# A minibinder against a phage tail assembly chaperone-like protein

The starting design is an 81-residue minibinder that pairs its second strand with a strand of the target, a phage tail assembly chaperone-like domain-containing protein from unclassified Chelatococcus. All structures and binding effects here are computed, not measured.

Target sequence: MKRFVHYDPATLRIIQDNVGLDLVERPGLATAELPGNTPLGITDETHRIDPETLTVLPRPEAFTWGQALTVEAVRILRNGELIVTDAFMVPDRPISSELRDAWATYRQALRDLPDAGDAAAMVAAWPIRPDGIDAVIHLRTD

Starting design: MKTILKAKPKGDMTEEEVIEAMEKIREKYPDVQLYANFYIDKKGKPVPNDIIVYASEKISFDFLKEISEQGFEVISIEILQ

Backbone model:
Amino acid sequence: MKRFVHYDPATLRIIQDNVGLDLVERPGLATAELPGNTPLGITDETHRIDPETLTVLPRPEAFTWGQALTVEAVRILRNGELIVTDAFMVPDRPISSELRDAWATYRQALRDLPDAGDAAAMVAAWPIRPDGIDAVIHLRTD
Amino acid sequence: MKTILKAKPKGDMTEEEVIEAMEKIREKYPDVQLYANFYIDKKGKPVPNDIIVYASEKISFDFLKEISEQGFEVISIEILQ
Repeated sequence: MKRFVHYDPATLRIIQDNVGLDLVERPGLATAELPGNTPLGITDETHRIDPETLTVLPRPEAFTWGQALTVEAVRILRNGELIVTDAFMVPDRPISSELRDAWATYRQALRDLPDAGDAAAMVAAWPIRPDGIDAVIHLRTD
Repeated sequence: MKTILKAKPKGDMTEEEVIEAMEKIREKYPDVQLYANFYIDKKGKPVPNDIIVYASEKISFDFLKEISEQGFEVISIEILQ
């Protein structure tokens, strides 16, 4: 059996989680293969496409260290989000200039998070992604 | 000519039942390519959405009968040039 996702190559959003007898490309979407024993249930809320390798990785908010919310832990999550969103900043990426500007604004807000103060303040200041996803929803206490 | 057939489960099918059905279809029609996509329900459980069949030739009546016998309802058939 083949395990794979289809994703939007312009936004890197995961569209479909698939199991097949074949690895099949879908017109208009890109394909990322998974290890054959990967459980079903991959969504754009739980996983992301790594812009450098074009592979499926867990989203930072699925990171399970979270018993103690420290500044260092929040910085690690922020750095992961910056890495994920690097692909939207490439000049020849096929996205609108408006969407690219929205991602640039989001990324700048991420870079500014340490100015908010402690870990709780950084999570509170964490912006909503241009695609409407809240990357740290599971860390927000309120 | 390539033909894309999309079908959905007629009733509640598990992940395992969908995979077994696809394997049975492949056994009779070894030249088709097959996969299934899934959505996540309100409880976080993966649920089969539809199967996608790619064939290099016309879809036969016997093939449509097999899709139905395996528990799927055809949603669409599209011919790619």

Binder L34, A36 and F38 form backbone hydrogen bonds with target D17, V19, L21 and D22. Alongside, the binder's first helix covers target M1, V19 and L21, while binder Y35 lies against target F4, H6, N18 and V24. Each variant makes replacements in the parent sequence, the best binder so far.

## The first helix and target L21 and D22

M22→L + R26→Y changes two helix residues that rest on target L21, with the arginine also forming a salt bridge to target D22. The variant is far inferior by the score. It cannot be placed confidently on the target, so loss of the charge pair is only a possible cause.

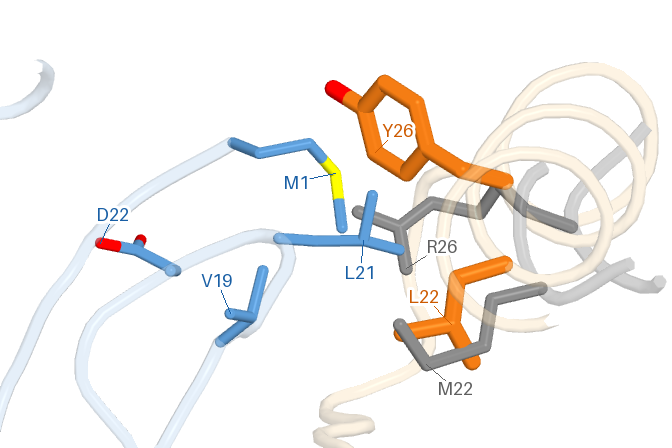
M22→L + R26→Y near target M1, V19, L21 and D22, with old side chains gray, new ones orange and target residues blue. In every panel, a dashed line is a polar contact in that particular model; the description keeps to bonds found in a majority of the models.

M22→L + R26→K alters the same contacts while retaining a positive charge. This is predicted to diminish binding. Again no reliable pose emerges, and charge alone appears insufficient to preserve this patch.

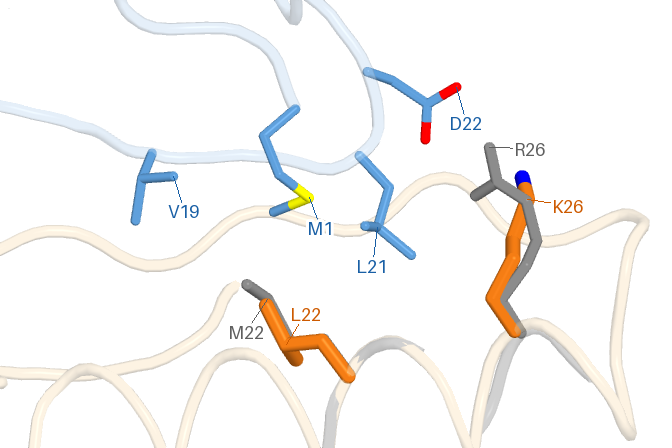
M22→L + R26→K, laid onto the parent's pose, near target M1, V19, L21 and D22.

R26→K + Q33→L combines the lysine with a replacement on the second strand, where glutamine touches target D22. The result is a poorer predicted binder. Its placement is uncertain, leaving no contacts to explain the loss, and the starting design remains the parent sequence.

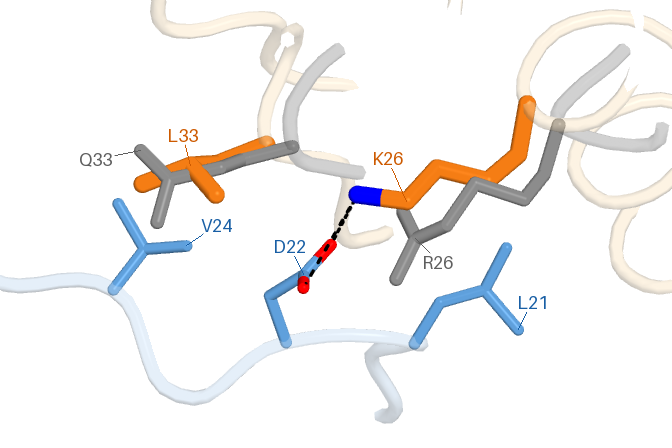
R26→K + Q33→L beside target L21, D22 and V24.

## The sheet and the target's loops

I40→P + I52→V replaces a second-strand isoleucine lying against target G41 and T43, and a third-strand one with no steady target contact. The pair is predicted to be beneficial and is carried forward. Binder P40 meets target T43 and W65, while V52 stays off the interface. Proline rings often sit well against tryptophan, which may explain the gain, though the valine could contribute through the fold.

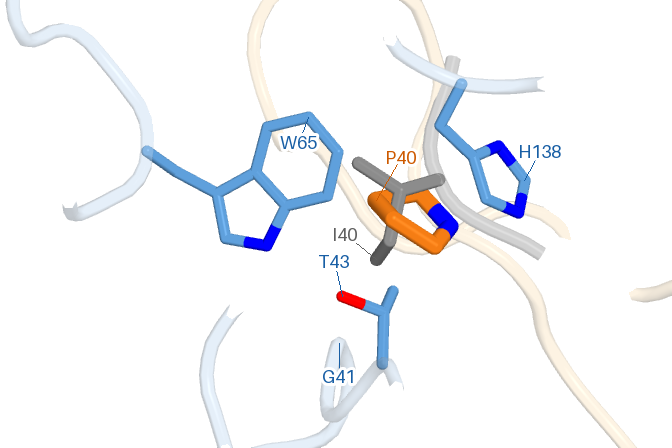
I40→P near target G41, T43, W65 and H138, with the old binder laid onto the new pose.

In K6→E + D50→E, the original first-strand lysine sits near the like charge of target R26, and the third-strand aspartate has no regular partner on the target. This variant is superior by the score and becomes the parent sequence. Binder E6 forms a salt bridge with target R26, and E50 grazes target Q16. Turning repulsion into attraction is a plausible reason, although the replacements are not tested separately.

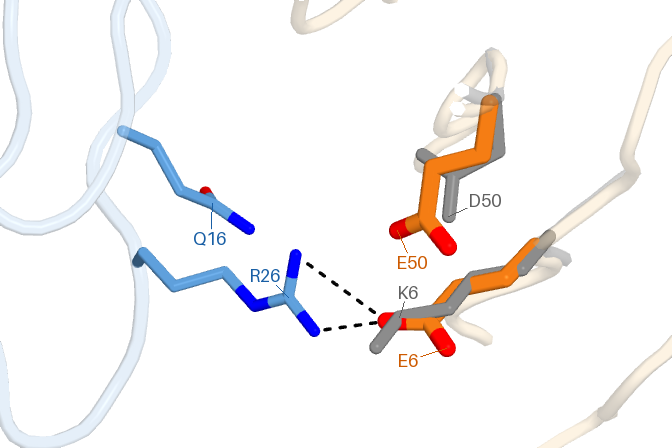
K6→E + D50→E with target Q16 and R26.

## The helix and the paired strand

M22→N + L34→N puts polar amides in place of two hydrophobic side chains on target L21; the leucine's backbone also bonds to target L21 and D22. The change is expected to hurt greatly. Binder N22 loses steady contact, and N34 only brushes target G20, L21 and V24, without the backbone bonds. New polar contacts with target Q16 and R26 apparently cannot offset the lost packing and strand pairing.

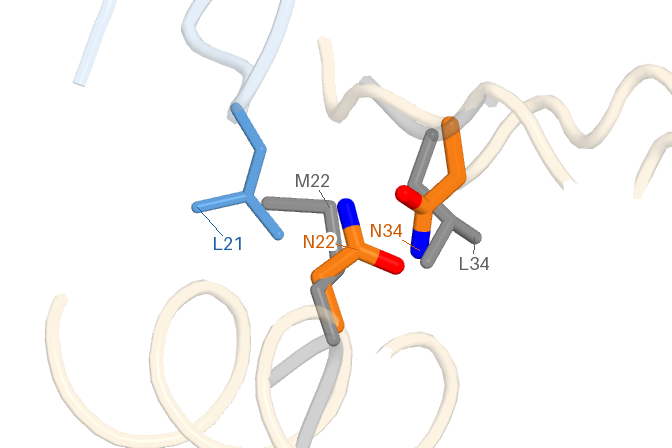
M22→N + L34→N around target L21, with the old binder laid onto the new pose.

I19→V + R26→K shortens the helix residue touching target M1 and V19, along with the arginine at target L21 and D22. Predicted binding diminishes sharply. Both new side chains keep the same partners, so the contacts do not explain the drop.

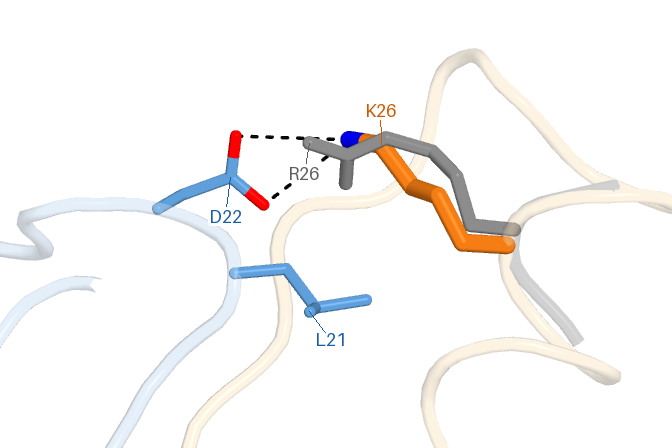
R26→K beside target L21 and D22.

I19→L + Y35→I changes that isoleucine and the tyrosine spanning target F4, H6, N18 and V24, which in this parent also hydrogen-bonds to target R26. This is a much poorer predicted binder. Binder L19 keeps its partners, but I35 reaches only target F4, G20 and V24, and hydrogen bonds to the backbone of target D22 and E25 disappear nearby. A short, branched side chain probably cannot supply the tyrosine's broad face and polar tip.

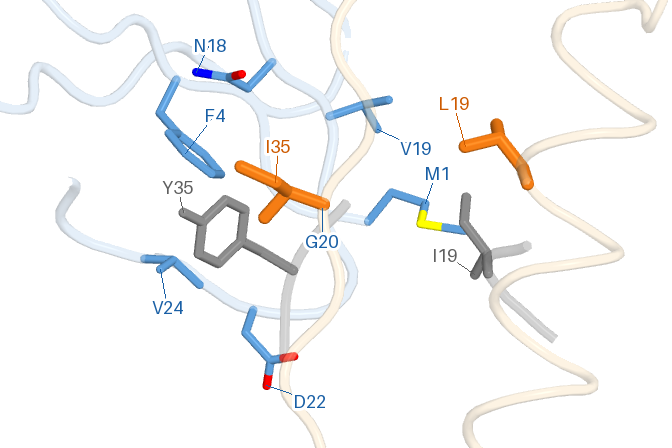
I19→L + Y35→I among target M1, F4, N18, V19, G20, D22 and V24.

## The rim around target Q16, R26 and P27

E6→D + N37→K shortens the acid paired with target R26 and replaces an asparagine resting on target Q16. Together they are predicted to be deleterious. The salt bridge and packing survive, and binder Y39 gains a hydrogen bond to target Q16. However, K37 brings a positive charge near target R26, a likely source of repulsion.

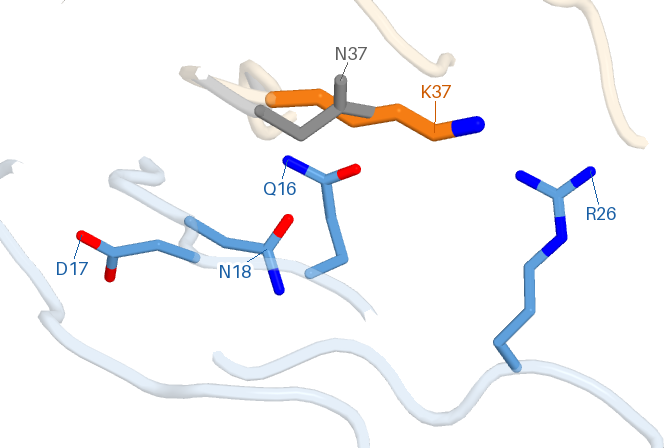
N37→K near target Q16, D17, N18 and R26.

E6→P + E23→D replaces the same bridging glutamate and a helix residue that skims target M1 and L21. The variant is inferior by the score. Binder P6 has no steady contact, and D23 grazes only target L21. Although binder E50 takes up a bridge to target R26, proline lacks a backbone hydrogen-bond donor and may unsettle the first strand.

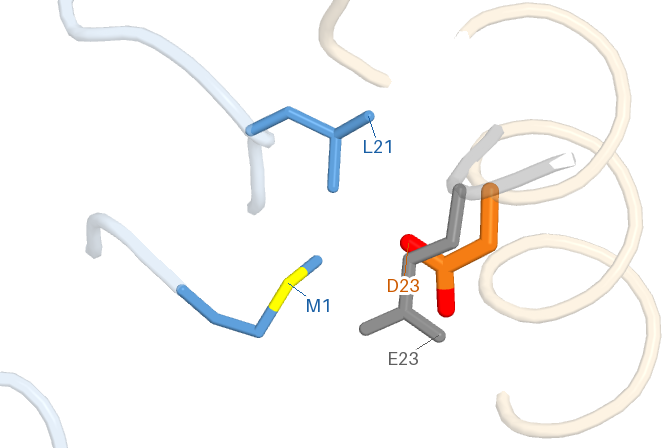
E23→D near target M1 and L21.

E50→H + L80→I involves peripheral strand residues in light contact with target Q16 and P27, respectively. The pair is expected to hurt. Binder H50 loses its contact, while I80 still brushes target P27. Removing an acid near target R26 may matter, but the contacts offer little explanation.

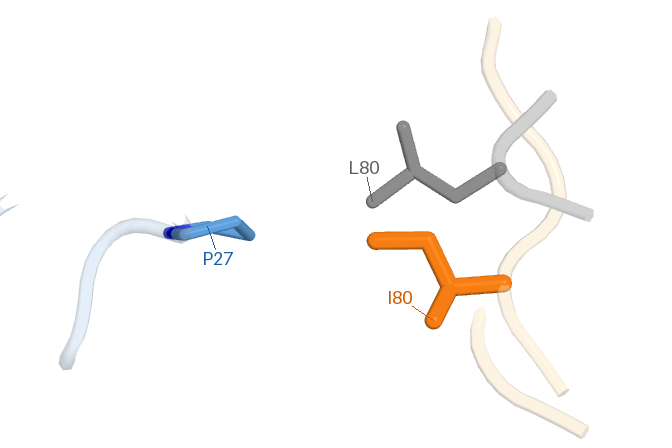
L80→I next to target P27.

## The target segment from V19 to P27

I19→D + R26→K introduces an acid where isoleucine covers target M1 and V19, and lysine where arginine meets target L21 and D22. It is predicted to be strongly deleterious. The lysine keeps both contacts, but D19 retains only target M1, and binder M22 and L34 lose their packing against target L21. A charge probably suits this hydrophobic patch poorly.

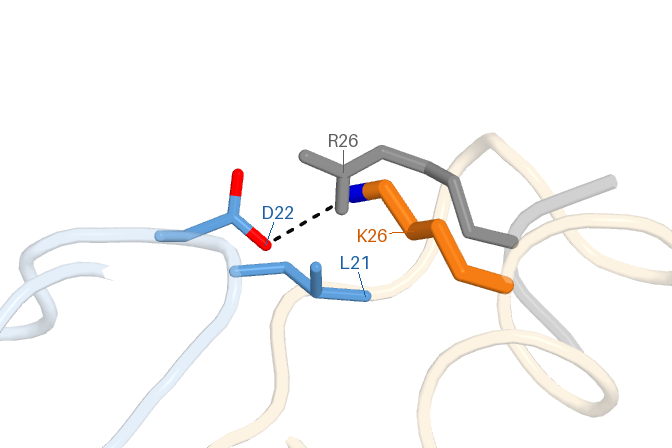
R26→K with target L21 and D22.

A36→H + Y54→F enlarges an alanine whose backbone pairs with target V19, and removes the hydroxyl from a third-strand tyrosine that touches target V24 and bonds to the backbone of target E25. By the score, this variant is far inferior. Binder H36 keeps the pairing and adds packing against target V19, F54 contacts target V24, R26 and P27, and P40 leaves target T43. Histidine's bulk may strain the fit of the paired strands.

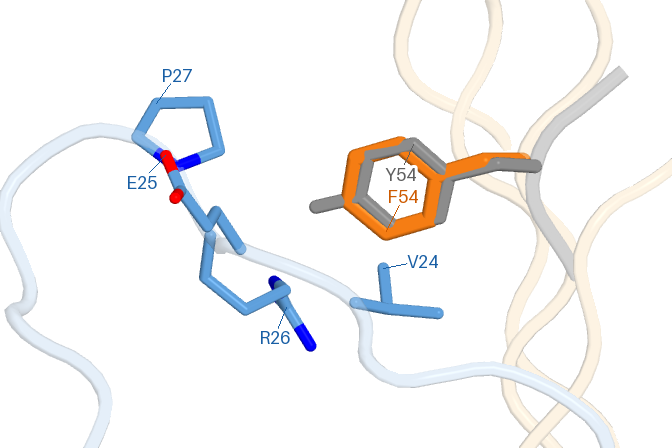
Y54→F beside target V24, E25, R26 and P27.

Q33→L + Y54→F joins the same tyrosine replacement to one at the glutamine touching target D22. This combination is predicted to boost binding and enters the parent sequence. Binder L33 reaches target D22 and V24, F54 lies against target V24 and R26, and Y35 gains packing with target R26. Broader nonpolar cover seems to outweigh the lost bond to target E25. Since both variants contain F54, histidine is the likelier cause of the preceding loss.

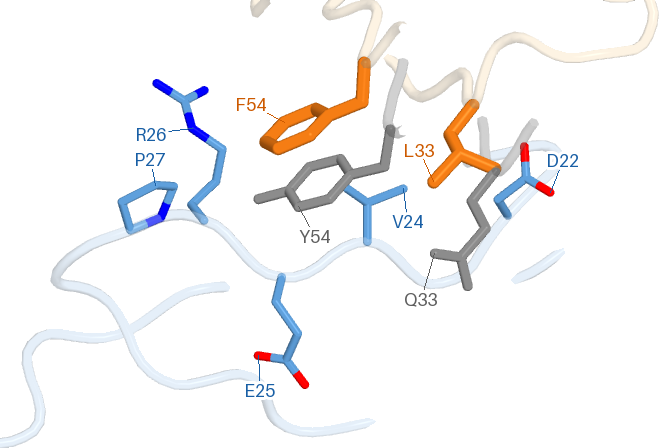
Q33→L + Y54→F with target D22, V24, E25, R26 and P27.

## The binder's helices and loops

R26→K + S68→E changes the arginine at target L21 and D22 and a second-helix serine without steady target contact. The variant is a poorer predicted binder. Lysine preserves both contacts and E68 gains none, but packing is lost between binder Y35 and target R26, and between binder P40 and target W65. A subtle change in seating may be responsible.

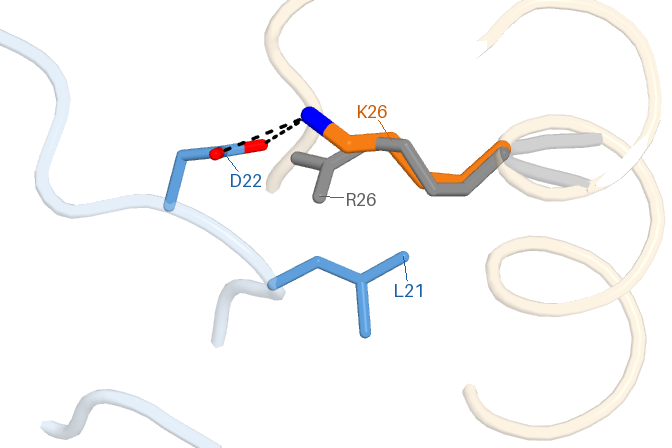
R26→K near target L21 and D22, with the old binder laid onto the new pose.

T14→N + I19→D replaces a loop threonine off the interface and the isoleucine that now rests only on target M1. This is expected to hurt severely. Neither new residue holds a contact, the pose shifts, and binder P40 loses target W65. Aspartate again seems a poor match for the nonpolar surface.

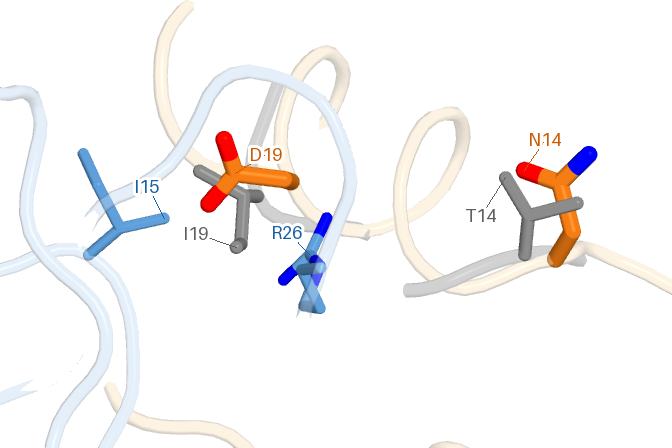
T14→N + I19→D with target I15 and R26, the old binder laid onto the new pose.

E23→I + I59→F alters the glutamate skimming target M1 and L21 and a loop residue with no stable target contact. The replacements are predicted to diminish binding. Binder I23 only grazes target L21, and F59 finds no partner, so the added hydrophobic surface seems to gain little. Elsewhere, binder F54 picks up target P27, while Y35 and P40 lose packing with target R26 and G41, respectively.

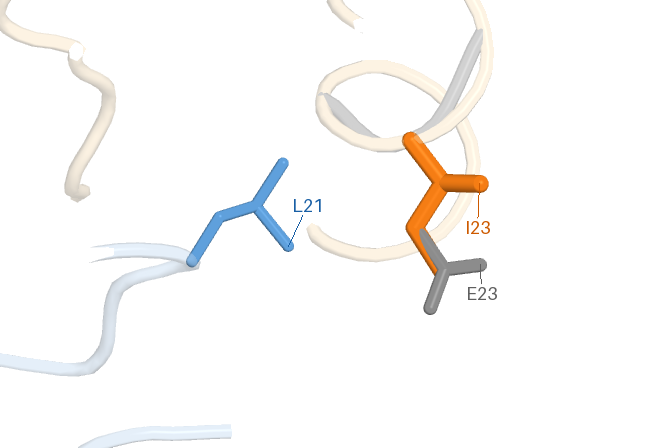
E23→I beside target L21, with the old binder laid onto the new pose.

## The whole interface

The best design carries K6→E + Q33→L + I40→P + D50→E + I52→V + Y54→F. It is a far better predicted binder than the start, with a confidently modelled interface.

Final design: MKTILEAKPKGDMTEEEVIEAMEKIREKYPDVLLYANFYPDKKGKPVPNEIVVFASEKISFDFLKEISEQGFEVISIEILQ

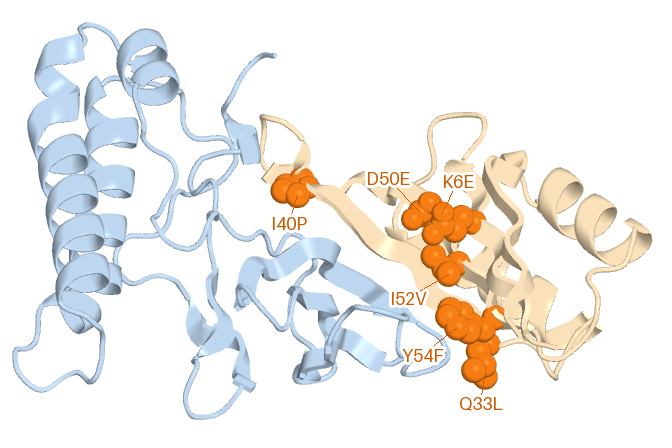
The final complex, with the target pale blue, the binder pale orange and side chains that differ from the start as orange spheres.

The predictions favor a binder that pairs with the target's strand through L34, A36 and F38, with a small side chain at 36 and tyrosine at 35. On the helix, they favor hydrophobic I19 and M22 over target M1 and L21, and arginine at 26 facing target D22. Every variant with lysine there is inferior by the score, though each carries a second replacement.

Around this core, the favored combination has glutamate at binder position 6 opposite target R26, nonpolar L33 and F54 around target V24, and proline at 40 against target W65. The predictions, all drawn from paired replacements, argue against polar side chains at binder positions 19, 22 and 34, bulk at 36, and positive charge near target R26.